# Fitting an antibody to a DUF3850 domain

A tyrosine near the end of the chain marks one surface of the DUF3850 domain-containing protein from Erysipelotrichales. It shares this site with hydrophobic strand residues and a pair of neighbouring glutamates. The binder is an antibody Fv. Every structure and outcome described here comes from computation, with no binding measurement behind it.

Target sequence: MCSLQVDSQYFDKICNGVINHLVVCKEEGIEQGDCVSLRKLGKTNISCVVKVEYVDCEGSGVDENYCILGVKRI

Starting design: VH: QVQLVQSGAEVKKPGSSVKVSCKASGGNFNEAMISWVRQAPGQGLEYLGYILVLKGISRYNQKFKGRVTITADKSTSTAYMELSSLRSEDTAVYYCARGGEEKGDSGGFLYWGQGTMVTVSS VL: DVVMTQSPLSLPVTLGQPASISCRSSQSLLYSDGNTYLYWFQQRPGQSPRRLIYKASNRSSGVPDRFSGSGSGTDFTLKISRVEAEDVGVYYCMQSVKLPRTFGQGTKLEIK

A model of the two together, with the target as the first chain:
Amino acid sequence: MCSLQVDSQYFDKICNGVINHLVVCKEEGIEQGDCVSLRKLGKTNISCVVKVEYVDCEGSGVDENYCILGVKRI
Amino acid sequence: QVQLVQSGAEVKKPGSSVKVSCKASGGNFNEAMISWVRQAPGQGLEYLGYILVLKGISRYNQKFKGRVTITADKSTSTAYMELSSLRSEDTAVYYCARGGEEKGDSGGFLYWGQGTMVTVSS
Amino acid sequence: DVVMTQSPLSLPVTLGQPASISCRSSQSLLYSDGNTYLYWFQQRPGQSPRRLIYKASNRSSGVPDRFSGSGSGTDFTLKISRVEAEDVGVYYCMQSVKLPRTFGQGTKLEIK
Repeated sequence: MCSLQVDSQYFDKICNGVINHLVVCKEEGIEQGDCVSLRKLGKTNISCVVKVEYVDCEGSGVDENYCILGVKRI
Repeated sequence: QVQLVQSGAEVKKPGSSVKVSCKASGGNFNEAMISWVRQAPGQGLEYLGYILVLKGISRYNQKFKGRVTITADKSTSTAYMELSSLRSEDTAVYYCARGGEEKGDSGGFLYWGQGTMVTVSS
Repeated sequence: DVVMTQSPLSLPVTLGQPASISCRSSQSLLYSDGNTYLYWFQQRPGQSPRRLIYKASNRSSGVPDRFSGSGSGTDFTLKISRVEAEDVGVYYCMQSVKLPRTFGQGTKLEIK
């Protein structure tokens, strides 16, 4: 399971369900159905797990290094 | 034209921490992927990890067992790498690097900082 | 991790002669977007690495055309058609298909 550190505000919004999209590096190789562990920047023991519901690496507004994942906390 | 200017050399004792800065000028820092690479004396290149500046998303090479933290400050266009619990084998030149800005050439370390020598000795 | 293996590790060359450096990866560097994420860097003594080749065969801006990259899949080659004195240094291949990015051991090019 991939583990990413995320800035504090973005972490809170994703893990509280306020937003459901996660930006990741293409080279992570994250696919639909994968689980991703998110760790809150500045806190060593605060994390949540999200399930990847879709992957979009080809959207016109996405930087070439990034993919956008549709995610849901589990 | 992107330039990456790193902070100066550091001499540290074992068990301490070091934080190296990498100030970018030119280009679009906010959309950059900034990576850190080190090179021990007489040795090859070793990847430490990255930050996707836009949303502060970072990941570190597991080889370092949580001793690496990579951050960025958008307001100063500066990335940072902190290495904690220093050991003598952490003595190395530390580089920041990023890809180009052309579509289709935004990966693959086109721009490198000048390097920061970190020496860990008692 | 993807293992990158270079050969030779030491390469003495006569000025004006060609040089060839091999790089082999433990898995294909072809990504699902059709690109091959293999890079070549030159590190002159006392300097930061300098990118020569990106995506297997594309020469970076400002790199002399005597440098060329070729290969696909898992086997790659950097060629220097006529070695000049300024080419002395260590050459590294790198993959960026899968994190962590990994480098070959380096090939030290020296003038005989």

Binder residues carry the label VH or VL, and all others belong to the target. Numbering runs sequentially along each chain and follows no antibody scheme.

At the start, CDR-H2 lies along the target's strands, making backbone hydrogen bonds with Gln5 and Asp7. CDR-H1 reaches Tyr66, while VH Arg59 and VL Arg101 form salt bridges with Glu28 and Glu27, respectively.

## CDR-H1 and the edge of CDR-L3

The first mutant combines VH Glu31 to Val with VL Val97 to Asn and is predicted to bind far worse than the starting design. VH Glu31 hydrogen-bonds to Tyr66 through its backbone, and VL Val97 only grazes Glu27. The mutant cannot be placed reliably on the target, so its contacts reveal nothing about which substitution is responsible.

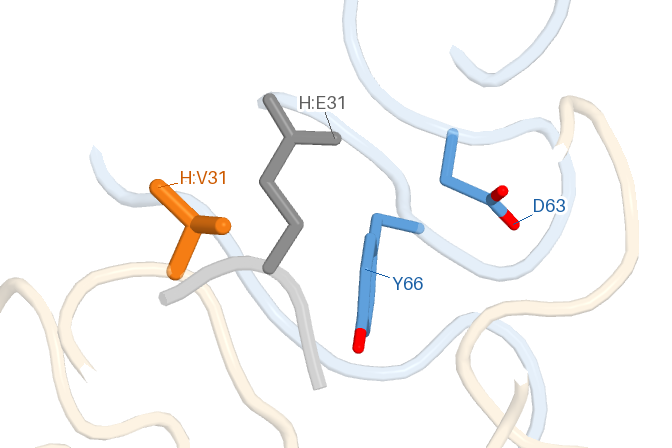
VH Glu31 to Val near target Asp63 and Tyr66, with the old side chain gray, the new one orange and target residues blue. Throughout, dashed lines are the polar contacts of just the one model drawn; some don't hold up in repeat predictions, and the text doesn't count them.

## The heavy-chain loops along the strands

Changing VH Glu31 to Ile, VH Leu52 to Met and VH Lys55 to Met gives a design predicted to bind better. VH Ile31 keeps the backbone bond to Tyr66. In CDR-H2, VH Met52 adds Val23 and Cys25 to the leucine's contacts with Val24 and Tyr66. Where the lysine rested against Tyr10, VH Met55 also reaches His21, Leu22 and Val23, and its backbone bonds to that of Asp7. Nearby, VH Leu54 picks up Val23 as VH Ile57 leaves Tyr10 and Val23.

Flexible, uncharged methionine plausibly suits this largely nonpolar patch better than lysine, although no single substitution can take the credit. All three carry forward in the best design so far.

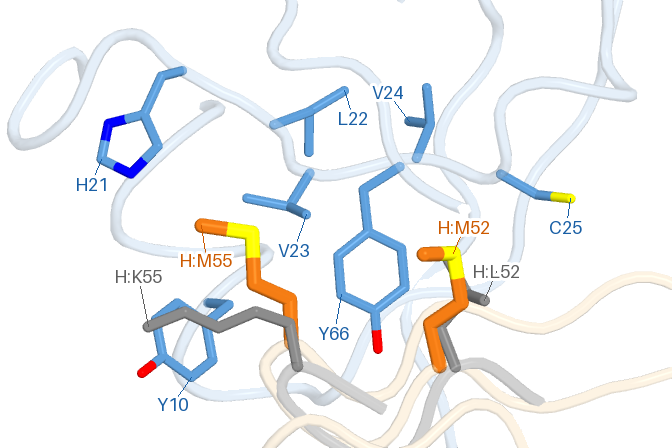
VH Lys55 to Met and VH Leu52 to Met beside target Tyr10, His21 through Cys25, and Tyr66.

With VH Ile57 to Leu and VH Ser58 to Thr, the antibody is predicted to bind worse. The leucine still lies against Leu4 and Val6, and the threonine preserves the backbone bond to Gln5. The contacts do not explain the loss, and neither substitution is kept.

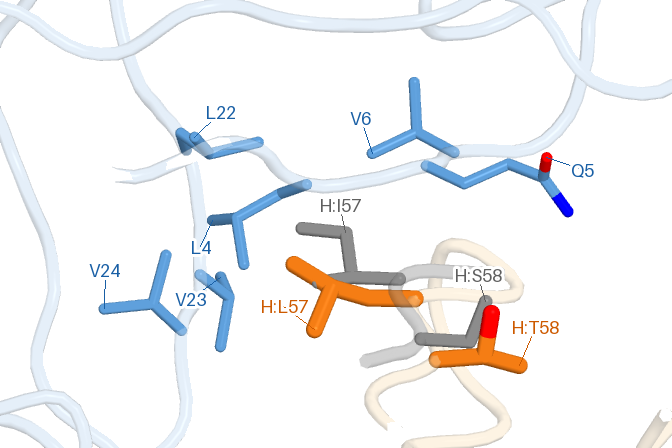
VH Ile57 to Leu and VH Ser58 to Thr beside target Leu4 through Val6 and Leu22 through Val24.

The single mutant VH Gly56 to Tyr is predicted to bind worse. Glycine skims Gln5, Val6 and Asp7, whereas the new ring settles against Asp7 and Leu41. Its neighbours pay a price: VH Met52 loses Cys25, VH Ile57 loses Val6, and VH Ser58 loses its backbone bond to Gln5. A side chain here seems to disturb how CDR-H2 sits along the strand.

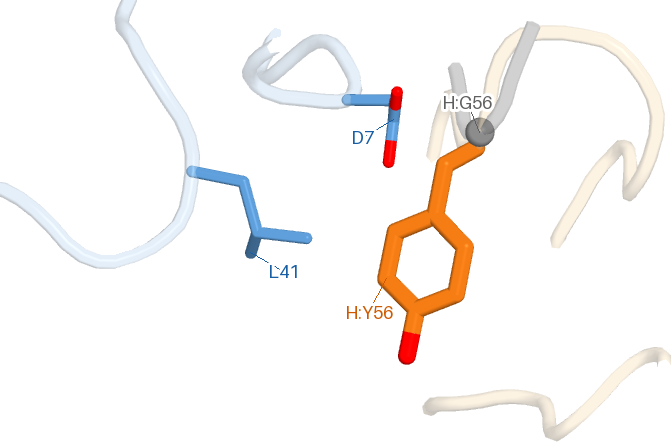
VH Gly56 to Tyr with target Asp7 and Leu41.

In CDR-H1, VH Ile31 to Tyr leaves predicted binding about the same. The bond to Tyr66 survives, as is reasonable for one made by the backbone, though VH Leu54 slips away from Val23. Isoleucine stays.

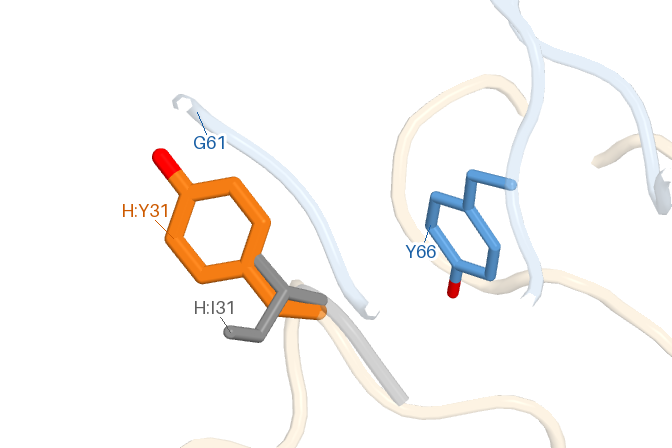
VH Ile31 to Tyr with target Gly61 and Tyr66.

## Around Glu64 and the strand edge

A mutant carrying VH Ser58 to Asp, VL Lys55 to Thr and VL Ser96 to Asp is predicted to bind far worse. In the best design so far, VH Ser58 pairs with the Gln5 backbone, VL Lys55 in CDR-L2 forms a salt bridge with Glu64, and VL Ser96 brushes Glu27. No dependable binding mode emerges for the mutant. Removing a positive charge and adding negative ones near an acidic surface may cause repulsion, but the individual effects cannot be separated.

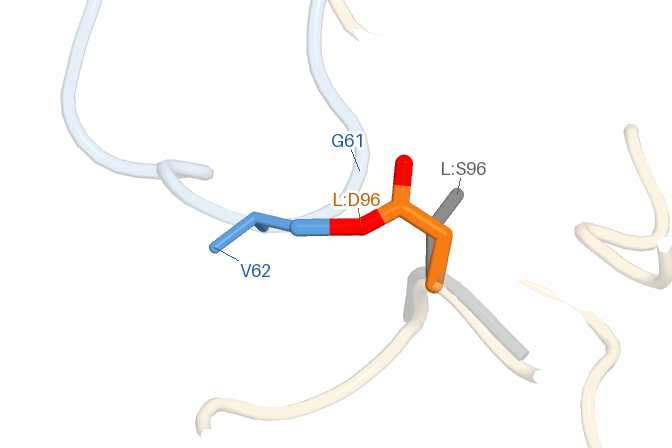
VL Ser96 to Asp near target Gly61 and Val62, with the earlier binder superimposed on the new pose.

Together, VH Ile31 to Phe, VH Gly56 to Glu and VH Gly107 to Tyr yield an antibody predicted to bind far worse. Beforehand, the backbones of VH Ile31 and VH Gly107, in CDR-H3, bond to Tyr66 and Glu64, while VH Gly56 lies close to Asp7. The new arrangement is too uncertain to read. Replacing the glycines could crowd or stiffen their loops, though that is only an inference.

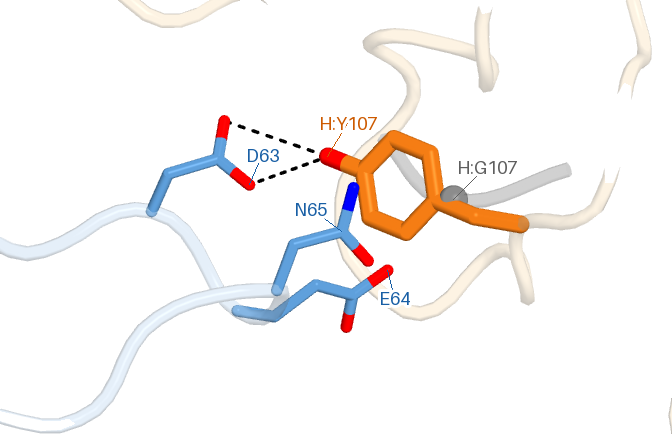
VH Gly107 to Tyr with target Asp63, Glu64 and Asn65.

Pairing VH Met33 to Leu with VH Gly56 to Arg produces a mutant predicted to bind worse. In CDR-H1, the leucine retains Cys25 and trades Asn65 for packing and a backbone bond with Tyr66. The arginine touches Leu41 and forms a salt bridge with Asp7. Elsewhere, VH Arg59 gains a bond to Ser3, and VL Tyr37 and VL Ser96 engage Lys26.

However, VL Asp33 loses its salt bridge to Lys26. As with tyrosine at VH position 56, VH Met52 also loses Cys25 and VH Ser58 loses Gln5. The repeated pattern suggests that replacing this glycine costs more than new contacts repay, although the leucine may contribute. The best design so far is unchanged.

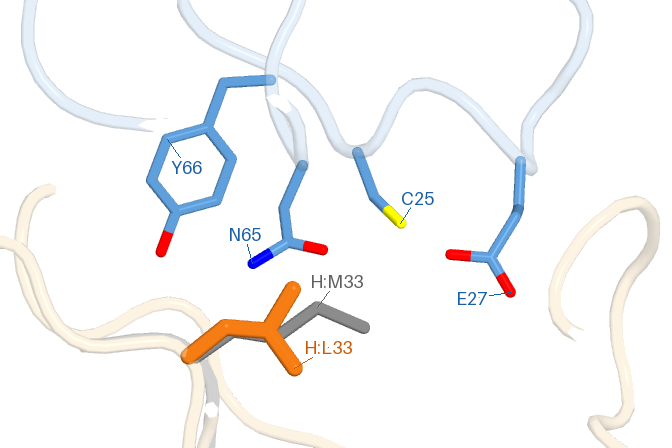
VH Met33 to Leu among target Cys25, Glu27, Asn65 and Tyr66.

## CDR-L3 and Glu27

On its own, VL Val97 to Leu is predicted to bind far worse. Valine makes only glancing contact with Glu27, yet the leucine mutant has no well-defined position on the target. So slight a contact does not account for so large an effect.

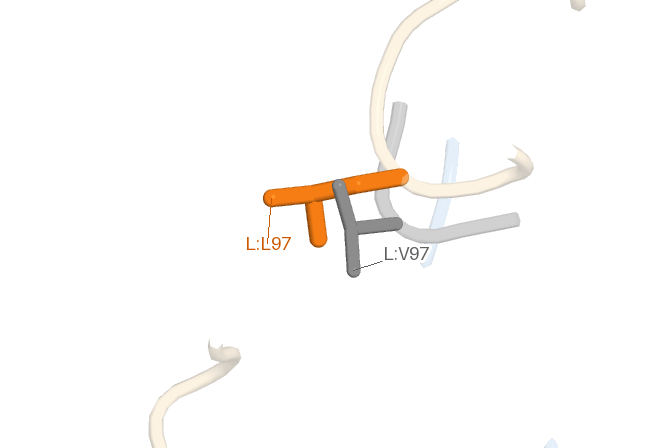
VL Val97 to Leu, with no target residue close enough to draw.

At the same position, VL Val97 to Tyr is predicted to bind about as well as the best design so far. Tyrosine likewise just reaches Glu27, and VL Tyr31 loses its hydrogen bond to the Lys26 backbone. Since a large ring is tolerated, bulk alone cannot explain the leucine result. Valine is retained.

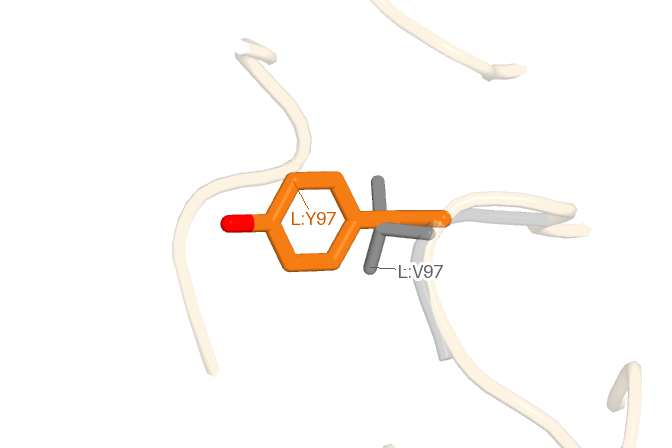
VL Val97 to Tyr, with no target residue within drawing range.

The mutant VL Arg101 to Asn is predicted to bind far worse. Arginine lies against Glu27 and pairs with its charge. Asparagine is shorter and neutral, and with it the complex cannot be modelled with confidence.

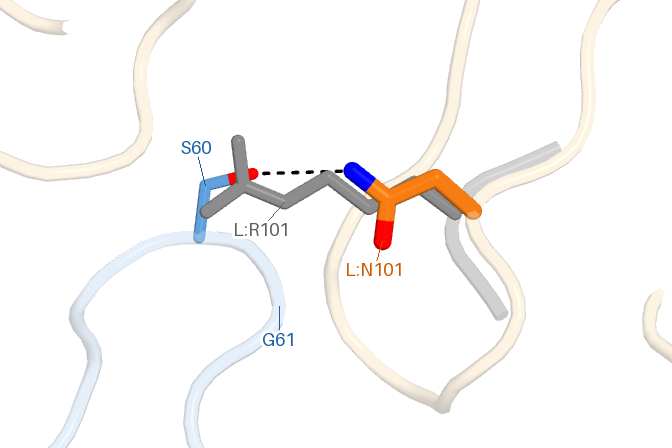
VL Arg101 to Asn near target Ser60 and Gly61, with the earlier binder superimposed on the new pose.

With VL Arg101 to Ser, the antibody is again predicted to bind far worse. Serine makes no lasting contact with the target, and a new hydrogen bond from VH Tyr60 to Gln5 does not compensate. Both substitutions at this position point to a need for a long, positive side chain facing Glu27.

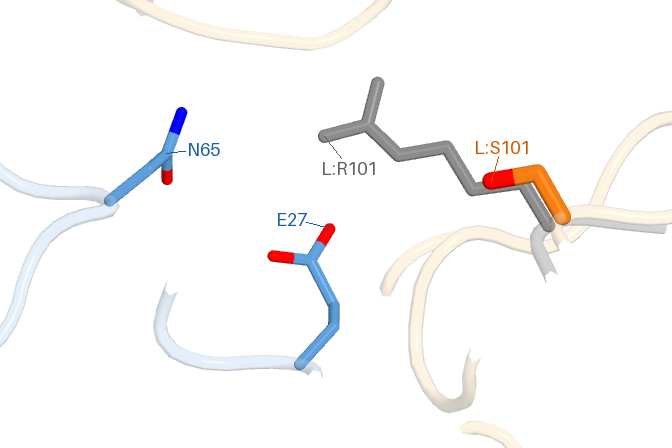
VL Arg101 to Ser with target Glu27 and Asn65.

## The hydrophobic strands and their rim

The combination of VH Ile57 to Val and VH Glu101 to Thr is predicted to bind better. The smaller valine keeps Leu4 and releases Val6, while hydrogen bonds appear from framework residue VH Tyr60 to Gln5 and from VL Tyr37 to Lys26. VH position 101, in CDR-H3, has no persistent target contact before or after. Valine may let CDR-H2 settle more comfortably, or shedding a negative charge may help near an acidic site. Both substitutions enter the best design so far.

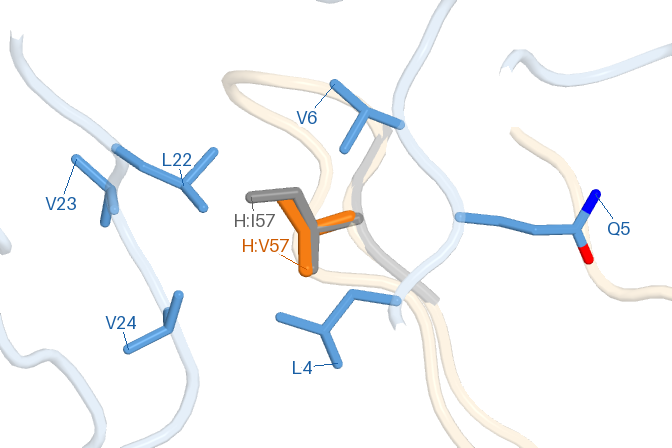
VH Ile57 to Val beside target Leu4 through Val6 and Leu22 through Val24.

Next come VH Met33 to Leu and VL Lys98 to His, and this mutant is predicted to bind far worse. Leucine touches Cys25 and Asn65 just as methionine does, and VH Met52 gains Val23. In CDR-L3, histidine loses the lysine's faint contact with Glu27. These small shifts leave the large loss unexplained, and the pair is dropped.

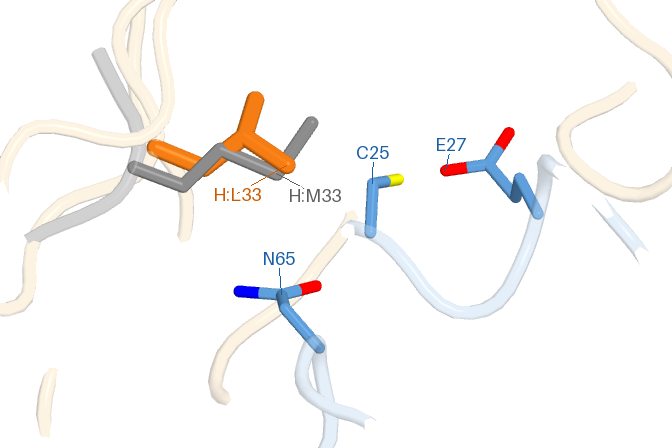
VH Met33 to Leu with target Cys25, Glu27 and Asn65.

After the single substitution VH Met52 to Ile, the design is predicted to bind better. Isoleucine covers the same Val24, Cys25 and Tyr66, while VH Met33 now meets Tyr66 and VH Val57 meets Leu22. A branched, less flexible side chain may help its neighbours pack more closely. This mutant becomes the best design so far.

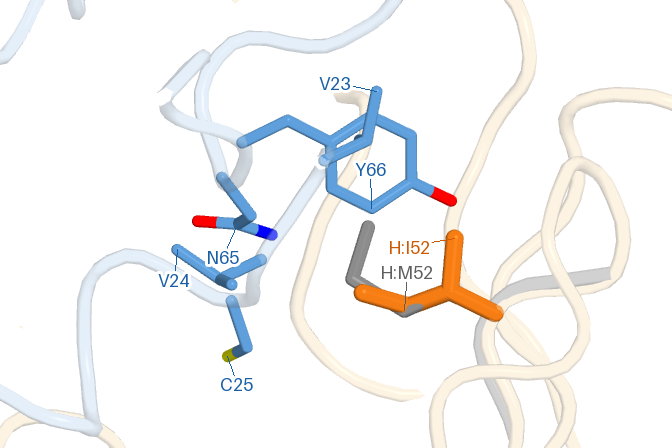
VH Met52 to Ile among target Val23, Val24, Cys25, Asn65 and Tyr66.

A mutant with VH Val57 to Ile, VL Tyr31 to Trp and VL Lys98 to His is predicted to bind far worse. Isoleucine adds Val6 to the contacts with Leu4 and Leu22, and histidine, like lysine, scarcely meets Glu27. In CDR-L1, tryptophan still rests on Lys26 but lacks the tyrosine's hydrogen bond to its backbone. That bond also disappears in the VL Val97 to Tyr mutant with little effect, so its loss is unlikely to be the whole explanation.

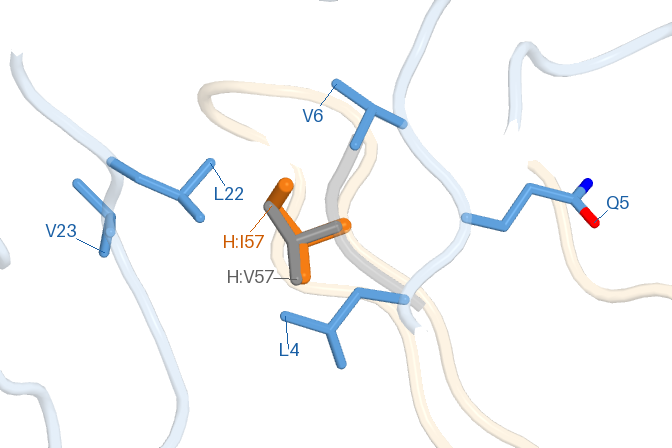
VH Val57 to Ile beside target Leu4, Gln5, Val6, Leu22 and Val23.

## The whole interface

The best design overall carries VH Glu31 to Ile, VH Leu52 to Ile, VH Lys55 to Met, VH Ile57 to Val and VH Glu101 to Thr, with VL unchanged. It is predicted to bind far better than the starting design, and its interface is modelled with confidence.

Final design: VH: QVQLVQSGAEVKKPGSSVKVSCKASGGNFNIAMISWVRQAPGQGLEYLGYIIVLMGVSRYNQKFKGRVTITADKSTSTAYMELSSLRSEDTAVYYCARGGTEKGDSGGFLYWGQGTMVTVSS VL: DVVMTQSPLSLPVTLGQPASISCRSSQSLLYSDGNTYLYWFQQRPGQSPRRLIYKASNRSSGVPDRFSGSGSGTDFTLKISRVEAEDVGVYYCMQSVKLPRTFGQGTKLEIK

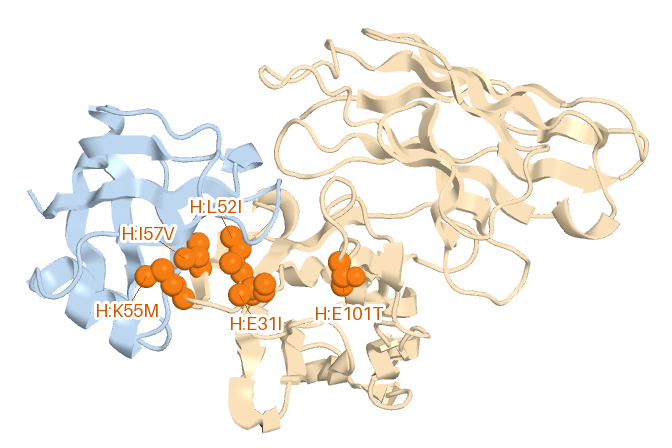
The final complex, with the target pale blue, the binder pale orange and side chains that differ from the start as orange spheres.

The predictions favor a nonpolar CDR-H2 laid along the target's strands: branched VH Ile52 against Val24, Cys25 and Tyr66, flexible VH Met55 across Tyr10 and His21 through Val23, and compact VH Val57 against Leu4 and Leu22. Of these, only the isoleucine is tested alone. Backbone bonds to Gln5 and Asp7 hold the loop, and glycine at VH position 56 appears to preserve its fit. VH position 31, which bonds through its backbone, accepts either isoleucine or tyrosine.

Around this core, the predictions favor complementary charges, most clearly VL Arg101 against Glu27. The modelled interface also pairs VH Arg59 with Glu28, VL Lys55 with Glu64 and VL Asp33 with Lys26.

The predictions disfavor a large side chain at VH position 56, a short neutral one at VL position 101, and leucine at VL position 97. Added acidic residues, VH Leu33 and VL His98 also warrant caution, though each appears only in combination with other substitutions.